Researcher: The target is the sulfur relay protein TusB/DsrH from Methylococcales: MLHLVFQSPIETAILERSDSGDVIVFLENSVLRILQKGALSDSLSRQLTTNRLCVLSDDISVRGIMAEELVKGIEVIDYAELVDLTIKNTVIQSWC
The starting binder is a nanobody, numbered sequentially along its chain: QVQLQESGGGLVQAGGSLRLSCAASGRDTNFDLTGWYRQAPGKERELVATILRGNRTAYADSVRGRFTIARDNAKNTVYLQMNSLNPEDTAVYYCNALRFNRESHRLDLYWGQGTQVTVSS

Modelled complex:
């Protein structure tokens, strides 16, 4: 299952509704919640043991966030990789 | 709404060339990404080439140097020039477009119907 996370808070999408093997993509303002020094860093690190976590490059770039500032293990993806995820995951859930 | 129409597929001998066209029509055709994907029988659909809004291009390793993607904004058309074709390029080729509708927090994905490319040895 592919989860598209647009807004804060993200705890429901990550902690309560995702299953092992689901892919989670952070978009829009939700990218502000995935910083290494943020309050969710431990939760995100635990989630990475069971889930692939991604962020759209455009959304961190326009907010001045460098890849090195993210929780370790979160993948930076572009639009082409996002399309590939929509091909490989037939069920998609959006979290606004 | 948005429609994508592929053309230019067909049968060609190995070493030959084809040019695929993807014409976009409808409202809001200013896409964040337009691209070509292909699917051979029994395989997953895979990336061939993409062109971003700013004209940055990317290619799958298997086609780099042989295929060229280009955009004609006046015609709302994206082309895939395919040179030095080999039988492994045989597939249905699909045009795709993505628009990130940020006002409604929505990814709008559009796919064409596909055009068959067959490369004979």
């Amino acid at each position: 299952m592919l989860h598209l996370v647009f807004q804060s808070p993200i705890e429901t999408a990550i902690l309560e509704r995702s299953d092992s093997g689901d892919v989670i993509v952070f978009l829009e303002n939700s990218v502000l919640r995935i910083l290494q020094k943020g309050a969710l860093s431990d939760s995100l690190s635990r989630q990475l043991t069971t889930n692939r976590l991604c962020v759209l490059s455009d959304d961190i770039s326009v907010r001045g966030i460098m890849a090195e500032e993210l929780v370790k293990g979160i993948e930076v993806i572009d639009y082409a990789e996002l399309v590939d995820l929509t091909i490989k995951n037939t069920v998609i859930q959006s979290w606004c | 709404q948005v429609q994508l129409q592929e053309s230019g597929g067909g049968l060609v001998q190995a070493g030959g060339s084809l040019r695929l066209s993807c014409a976009a029509s409808g409202r809001d055709t200013n896409f964040d990404l337009t691209g070509w994907y292909r699917q051979a029988p029994g395989k997953e659909r895979e990336l061939v080439a993409t062109i971003l809004r700013g004209n940055r291009t990317a290619y799958a390793d298997s086609v780099r140097g042989r295929f060229t993607i280009a955009r004609d904004n006046a015609k709302n058309t994206v082309y895939l020039q395919m040179n030095s074709l080999n039988p492994e390029d045989t597939a249905v080729y699909y045009c795709n477009a993505l628009r990130f509708n940020r006002e409604s927090h929505r990814l709008d994905l559009y796919w064409g119907q596909g055009t068959q490319v067959t490369v004979s040895s």

Modeller: Every structure and outcome here is a computed prediction of the binding interface, not a measurement.

Researcher: True or false: H105W+R106L+L107M+L109S would outperform the starting design, our first baseline.

Modeller: False, it is predicted to do far worse. In the baseline's CDR3 loop, H105 lies against target F6 and hydrogen-bonds to Q7, while R106 only grazes F6. Binder L107 meets target L4 and L82, and binder L109 meets T86. The mutant has no reliable placement on the target, so no single mutation can be blamed.

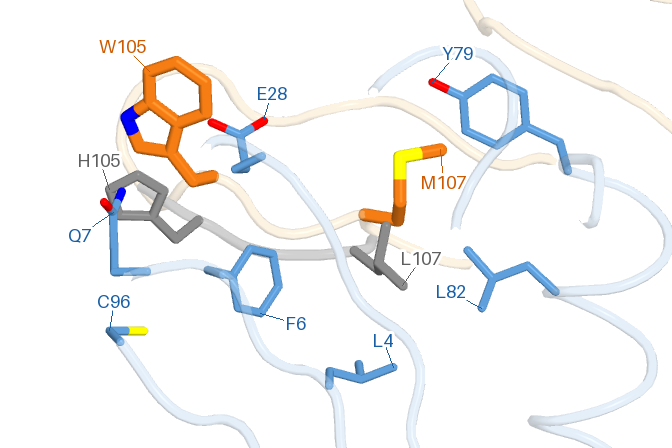
H105W and L107M are overlaid on the baseline pose near target L4, F6, Q7 and L82, with old side chains gray, new ones orange and target residues blue. In every panel, a dashed line is a polar contact in that particular model; the text goes by what most predictions agree on, which may be fewer bonds.

Researcher: Is the binder improved by D32E+F100L?

Modeller: It appears not; predicted binding is about the same, so the baseline stays. In CDR1, E32 rests against target Y79 as D32 does. In CDR3, F100 reaches target F6, L27, E28, L56 and Y79, whereas the smaller leucine keeps only F6. The ring's wider reach seems dispensable.

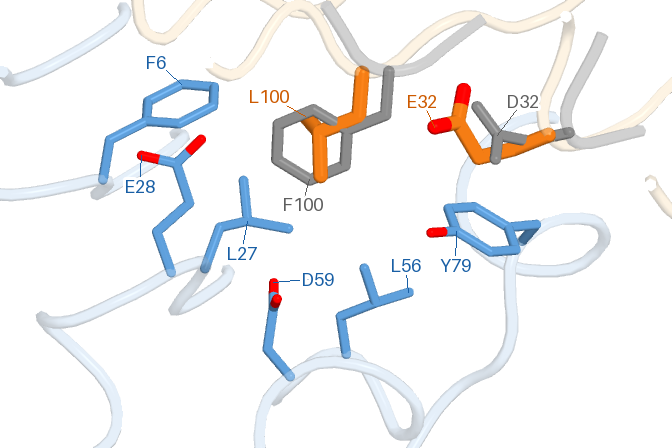
F100L and D32E are shown with target F6, L27, E28, L56 and Y79.

Researcher: Should I expect H105N+L107I to leave binding intact, or change it?

Modeller: Expect a large change for the worse, with no dependable pose. Asparagine can hydrogen-bond but lacks the ring that H105 sets against target F6. Isoleucine branches nearer the backbone than leucine and may fit poorly beside target L4 and L82. Either could be responsible.

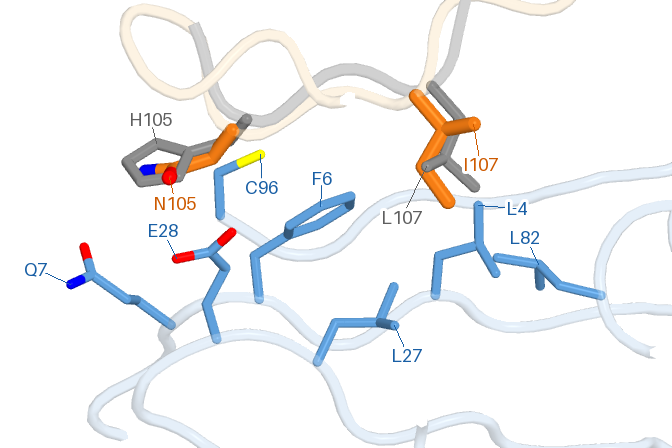
H105N and L107I are shown with target L4, F6, Q7 and L82.

Researcher: True or false: L33S+A58I+F100L+L109V would beat the baseline.

Modeller: True, it is predicted to bind better and becomes the baseline. In CDR1, serine gives up the hold L33 has on target Y79 and A80, only brushing Y79 and V83. In CDR2, A58 has no steady partner, while isoleucine just reaches target D78 and A80. Binder L100 sits against target F6, L27 and Y79, and V109 keeps the contact with T86. Binder R102 also settles against target E28, and H105 against target C96. CDR3 may be better seated, but no one mutation can take the credit.

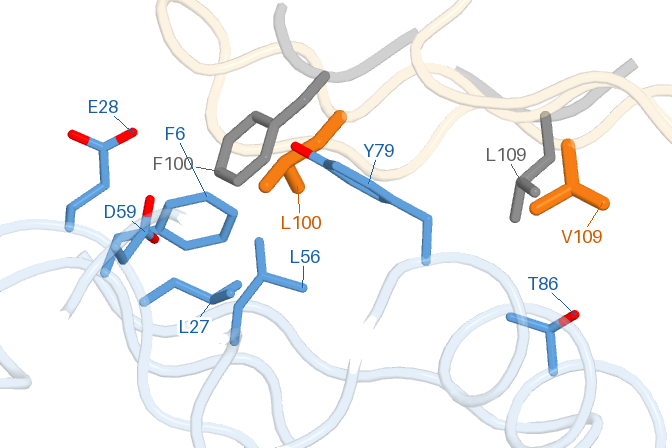
F100L and L109V are shown with target F6, L27, Y79 and T86.

Researcher: Does N96V+L98M+H105W+V109P improve on that?

Modeller: It appears not; predicted binding is far worse, and the pose becomes uncertain. All these sites are in CDR3. In the baseline, binder N96 touches target V83, L98 nestles among Y79, L82 and V83, and V109 meets T86. Binder H105 contacts target F6, Q7 and C96, with a backbone hydrogen bond to S94. Tryptophan may crowd that site, or proline may distort the loop.

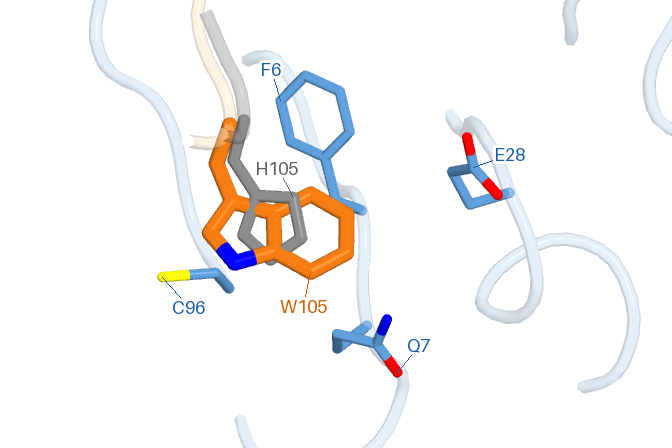
H105W is shown with target F6, Q7, E28 and C96.

Researcher: Would N96H+H105F leave binding intact, or change it?

Modeller: Change it, for the worse, the prediction says. Binder H96 still touches target V83, and F105 still meets target F6, Q7 and C96, but the backbone hydrogen bond to S94 disappears. Phenylalanine may shift the loop slightly, though the larger residue at binder position 96 could also contribute.

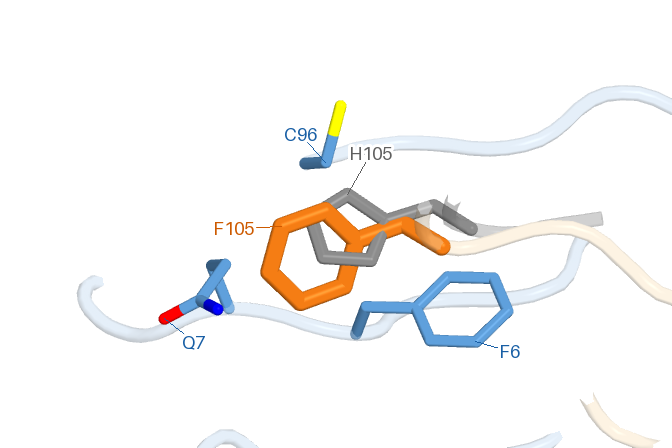
H105F is shown with target F6, Q7 and C96.

Researcher: True or false: N96H+L98V would outperform the baseline.

Modeller: False, it falls far behind in the prediction. Binder H96 slips from target V83 to a faint contact with I87. Binder V98 loses leucine's place among target Y79, L82 and V83, and merely skims T86. New hydrogen bonds from binder H105 to target Q7 and E28 do not compensate. N96H keeps its V83 contact in the previous mutant, so I suspect valine is too short for this hydrophobic patch.

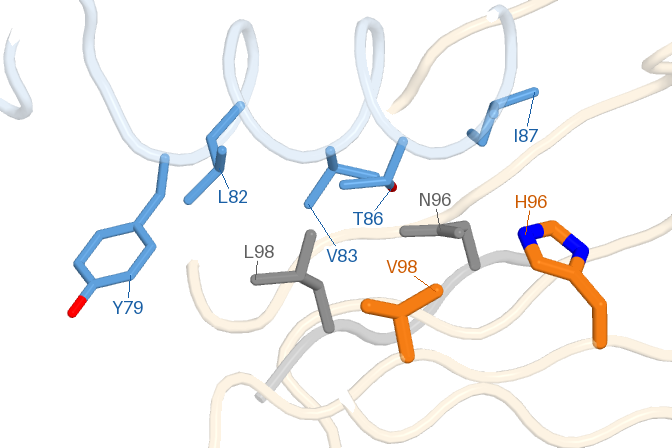
L98V and N96H are shown with target Y79, L82, V83, T86 and I87.

Researcher: Is the binder improved by R102N+V109W?

Modeller: It appears not; modelled binding is much worse, with no trustworthy pose. In CDR3, R102 forms salt bridges with target E28 and D59 and hydrogen-bonds to Y79. Asparagine has neither the charge nor the length to replace it. Tryptophan also puts much more bulk beside target T86, so the cause is not isolated.

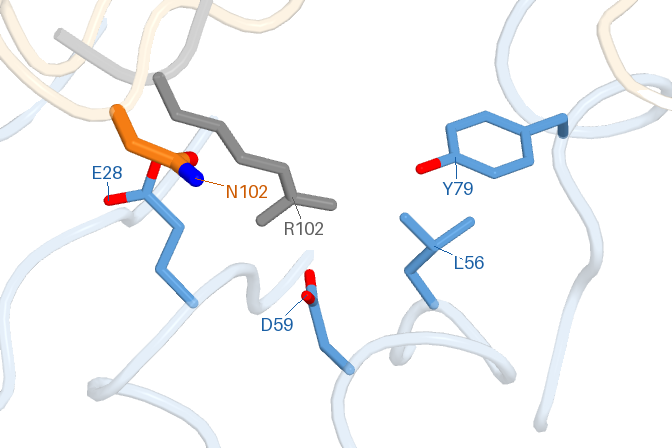
R102N is shown with target E28, L56, D59 and Y79.

Researcher: Should I expect S33I+L52E to preserve binding, or change it?

Modeller: Expect a change for the better, and this mutant becomes the baseline. Where S33 makes only glancing contact, isoleucine lies against target Y79 and A80, restoring the hydrophobic contact of the original leucine. In CDR2, L52 hardly reaches target Y79, and glutamate brings a negative charge close to target D58 and D78. That should be repulsive, so I33 is the likelier source of the gain, although neither mutation appears alone.

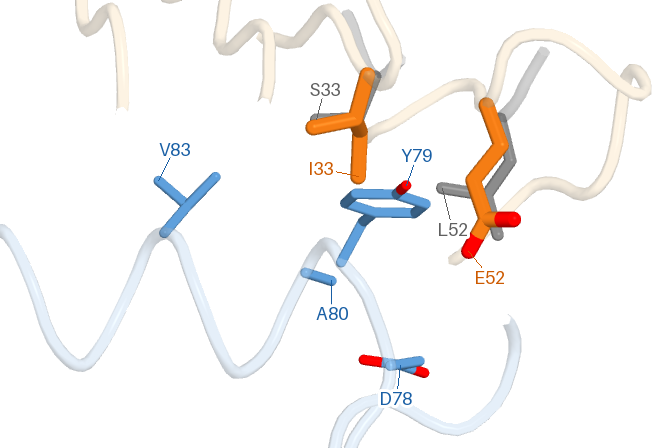
S33I and L52E are shown with target D78, Y79, A80 and V83.

Researcher: True or false: D32Y+N101K would do better than this baseline.

Modeller: False, it is predicted to do much worse. Binder D32 now hydrogen-bonds to target Y79; tyrosine keeps the contact but loses the bond. CDR3 position 101 has no steady partner as either asparagine or lysine. Elsewhere, binder L100 loses target L27, L107 loses L82, and H105 trades its backbone bond to S94 for a hydrogen bond to E28. This suggests that CDR3 is displaced, by either mutation.

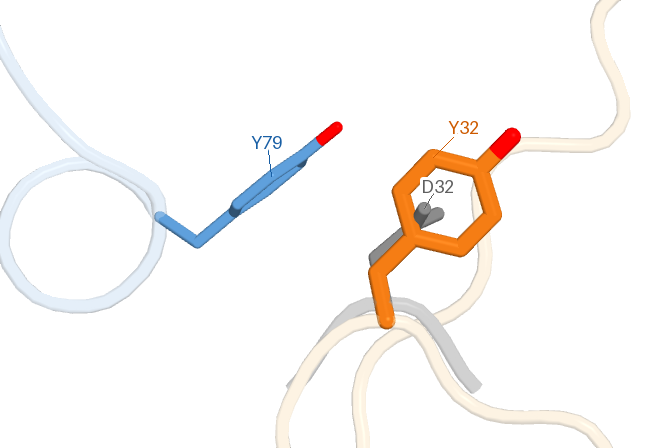
D32Y is shown with target Y79.

Researcher: Does N96I+R102I improve the binder?

Modeller: It appears not; predicted binding worsens. Binder I96 makes fuller contact with target V83 than asparagine does, and framework Y37 gains a hydrogen bond to target D84. But binder I102, while still touching target E28, loses the salt bridges to E28 and D59 and the hydrogen bond to Y79. Those losses probably outweigh the gains, as this acidic patch suits a positive charge.

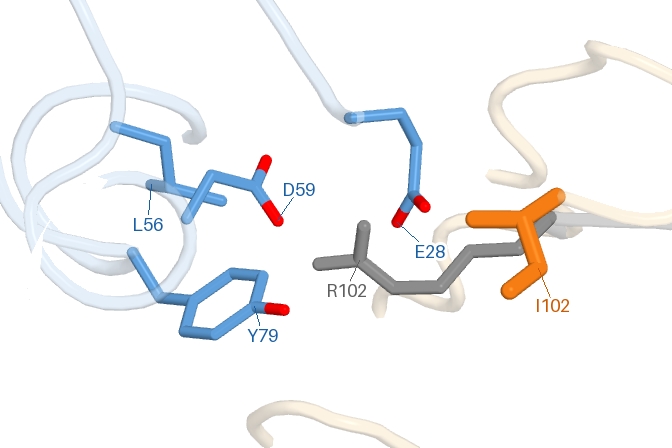
R102I is shown with target E28, L56, D59 and Y79.

Researcher: Would I33W+N96Y leave binding as it is, or change it?

Modeller: Change it, greatly for the worse, by prediction. Binder W33 adds target V83 to the Y79 and A80 contacts, and Y96 also presses on V83. Binder H105 gains hydrogen bonds to target Q7 and E28, and E52 moves away from target D78. Yet binder R102 loses its bond to target Y79, and H105 its backbone bond to S94. Two large rings against this helix may push the nanobody out of position.

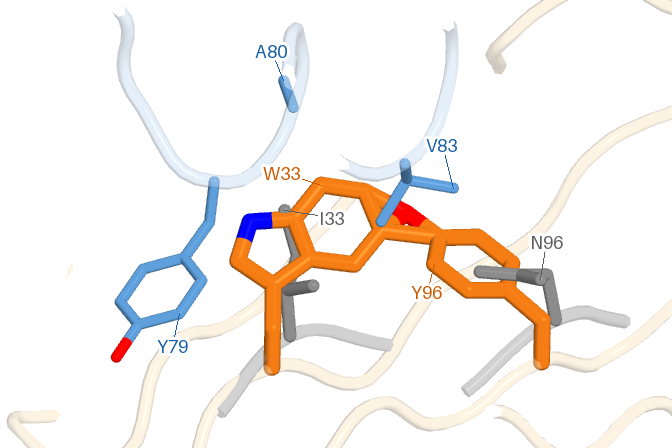
I33W and N96Y are shown with target Y79, A80 and V83.

Researcher: True or false: R56K+V109Y would outperform the baseline.

Modeller: False, the two are predicted to roughly tie, so the baseline stays. In CDR2, lysine preserves the salt bridge that R56 makes with target D78. Binder Y109 leaves target T86 for I92, while L107 loses target L82. Position 109 evidently can hold a ring, perhaps because the new contact offsets the lost ones.

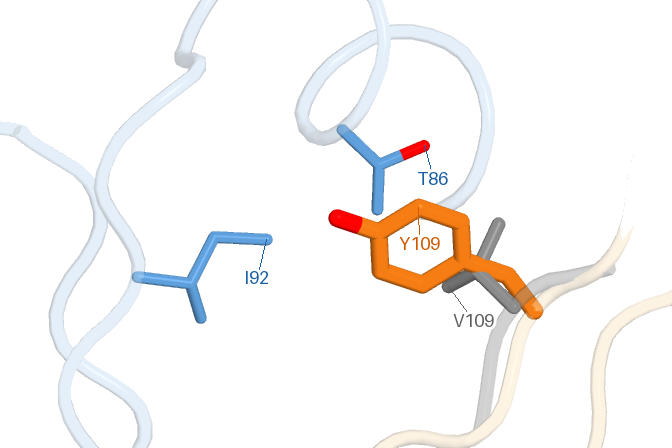
V109Y is shown with target T86 and I92.

Researcher: Is the binder improved by R56K+L98W?

Modeller: It appears not; computed binding is weaker. Binder K56 again pairs with target D78. Binder W98 keeps leucine's partners, target Y79, L82 and V83, and adds a hydrogen bond to T86. However, binder L107 moves from target L82 to T86, Y37 loses V83, and D32 loses its bond to Y79. R56K is tolerated in the previous mutant, so crowding by tryptophan is the likelier cause.

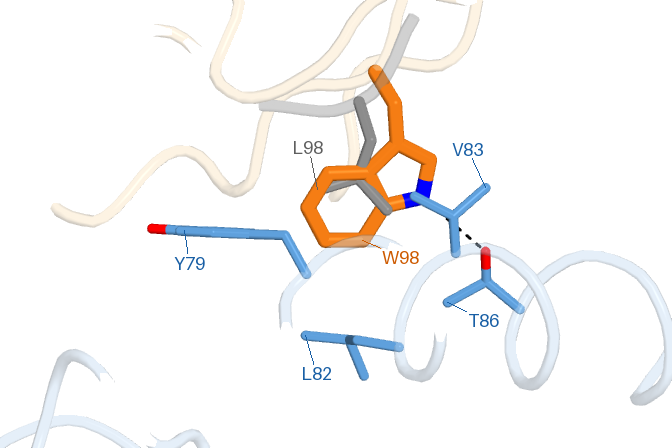
L98W is shown with target Y79, L82, V83 and T86.

Researcher: Should I expect D32E+R56F+L100M+L107M to leave binding intact, or change it?

Modeller: Expect it to be far worse, with no convincing pose. Phenylalanine cannot make binder R56's salt bridge to target D78, and glutamate may misplace D32's hydrogen bond to target Y79. Flexible methionines replace the binder leucines that meet target F6 and L27, and target L4 and L82. D32E occurs in an earlier tie, which points tentatively to the other mutations.

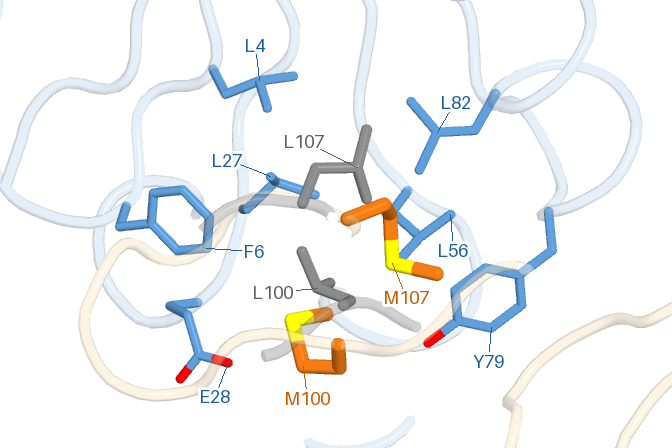
L107M and L100M are overlaid on the baseline pose near target L4, F6, L27 and L82.

Researcher: True or false: D32W+L107M would beat the baseline.

Modeller: False, it is predicted to be far weaker and cannot be placed reliably. Tryptophan replaces the small carboxylate bonded to target Y79 with a bulky ring. Methionine is hydrophobic, but may not match leucine's fit against target L4 and L82. Every mutant containing L107M loses its pose, though each carries other changes.

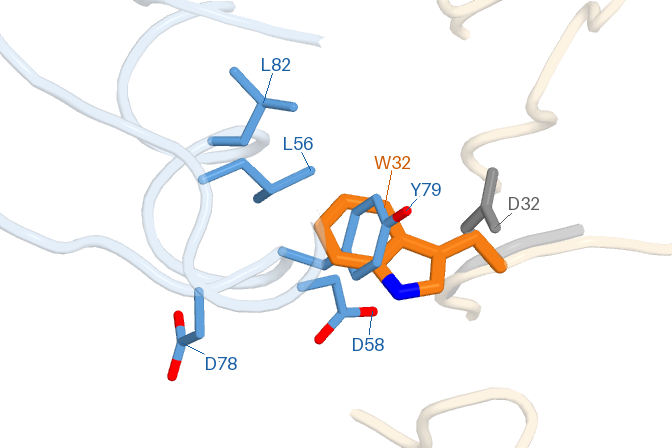
D32W is overlaid on the baseline pose near target D58, D78 and Y79.

Researcher: Does N101L+L107R improve the binder?

Modeller: It appears not; predicted binding drops sharply, and the pose is again unresolved. Binder N101 has no steady contact to lose, although it could influence loop shape. Arginine at binder position 107 would put a charge against hydrophobic target L4 and L82, which seems the more probable problem.

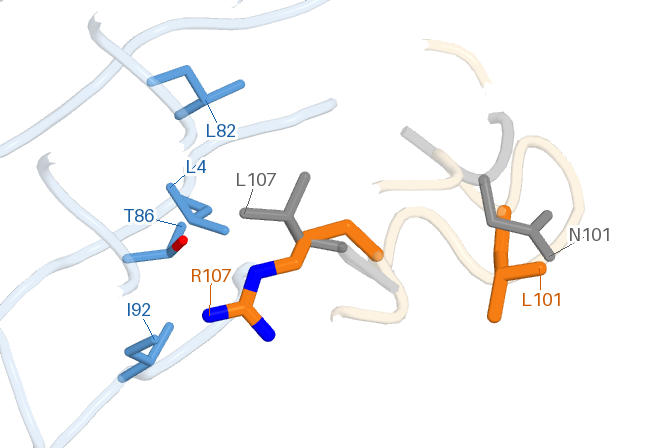
L107R and N101L are shown with target L4, L82, T86 and I92.

Researcher: Which design is best overall?

Modeller: The current baseline, which is L33I+L52E+A58I+F100L+L109V relative to the start. It is predicted to bind far better than the starting design, with a confidently modelled interface: QVQLQESGGGLVQAGGSLRLSCAASGRDTNFDITGWYRQAPGKERELVATIERGNRTIYADSVRGRFTIARDNAKNTVYLQMNSLNPEDTAVYYCNALRLNRESHRLDVYWGQGTQVTVSS

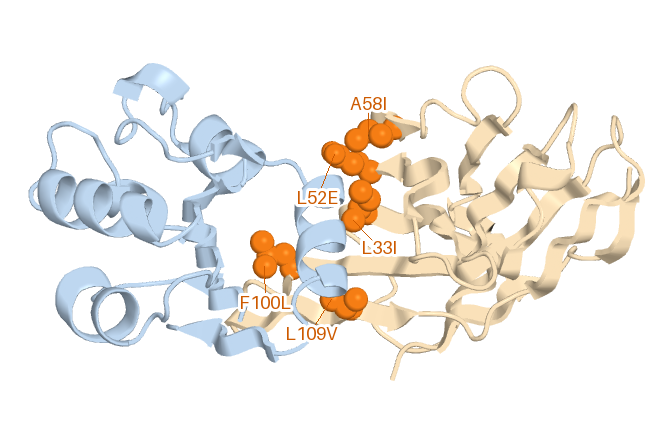
The final complex is shown with the target pale blue, the binder pale orange and side chains that differ from the start as orange spheres.

Researcher: What does this target want from a binder?

Modeller: The predictions favor moderately sized hydrophobic side chains along the target helix from Y79 to I87. Binder I33 covers target Y79 and A80, L98 fits among Y79, L82 and V83, and framework Y37 and W111 meet the V83 and I87 end. Binder L100 and L107 extend that cover to target F6 and L27, and to L4 and L82.

Around this core, they favor arginine at binder position 102 for target E28 and D59, and arginine or lysine at 56 for target D78. Binder D32 supplies a hydrogen bond to target Y79, and H105 lies against target F6 with its backbone bonded to S94. Position 109 is more forgiving, accepting leucine, valine or tyrosine. Binder E52 is carried along, but its nearness to target aspartates is no model to copy.

The predictions disfavor large rings at binder positions 32, 33 and 98, shortening L98, removing the charge at 102, and replacing N96, H105 or L107. These mutations all come in combinations, so individual blame remains an inference. Extra contacts do not seem to pay when they unseat the ones CDR3 already makes.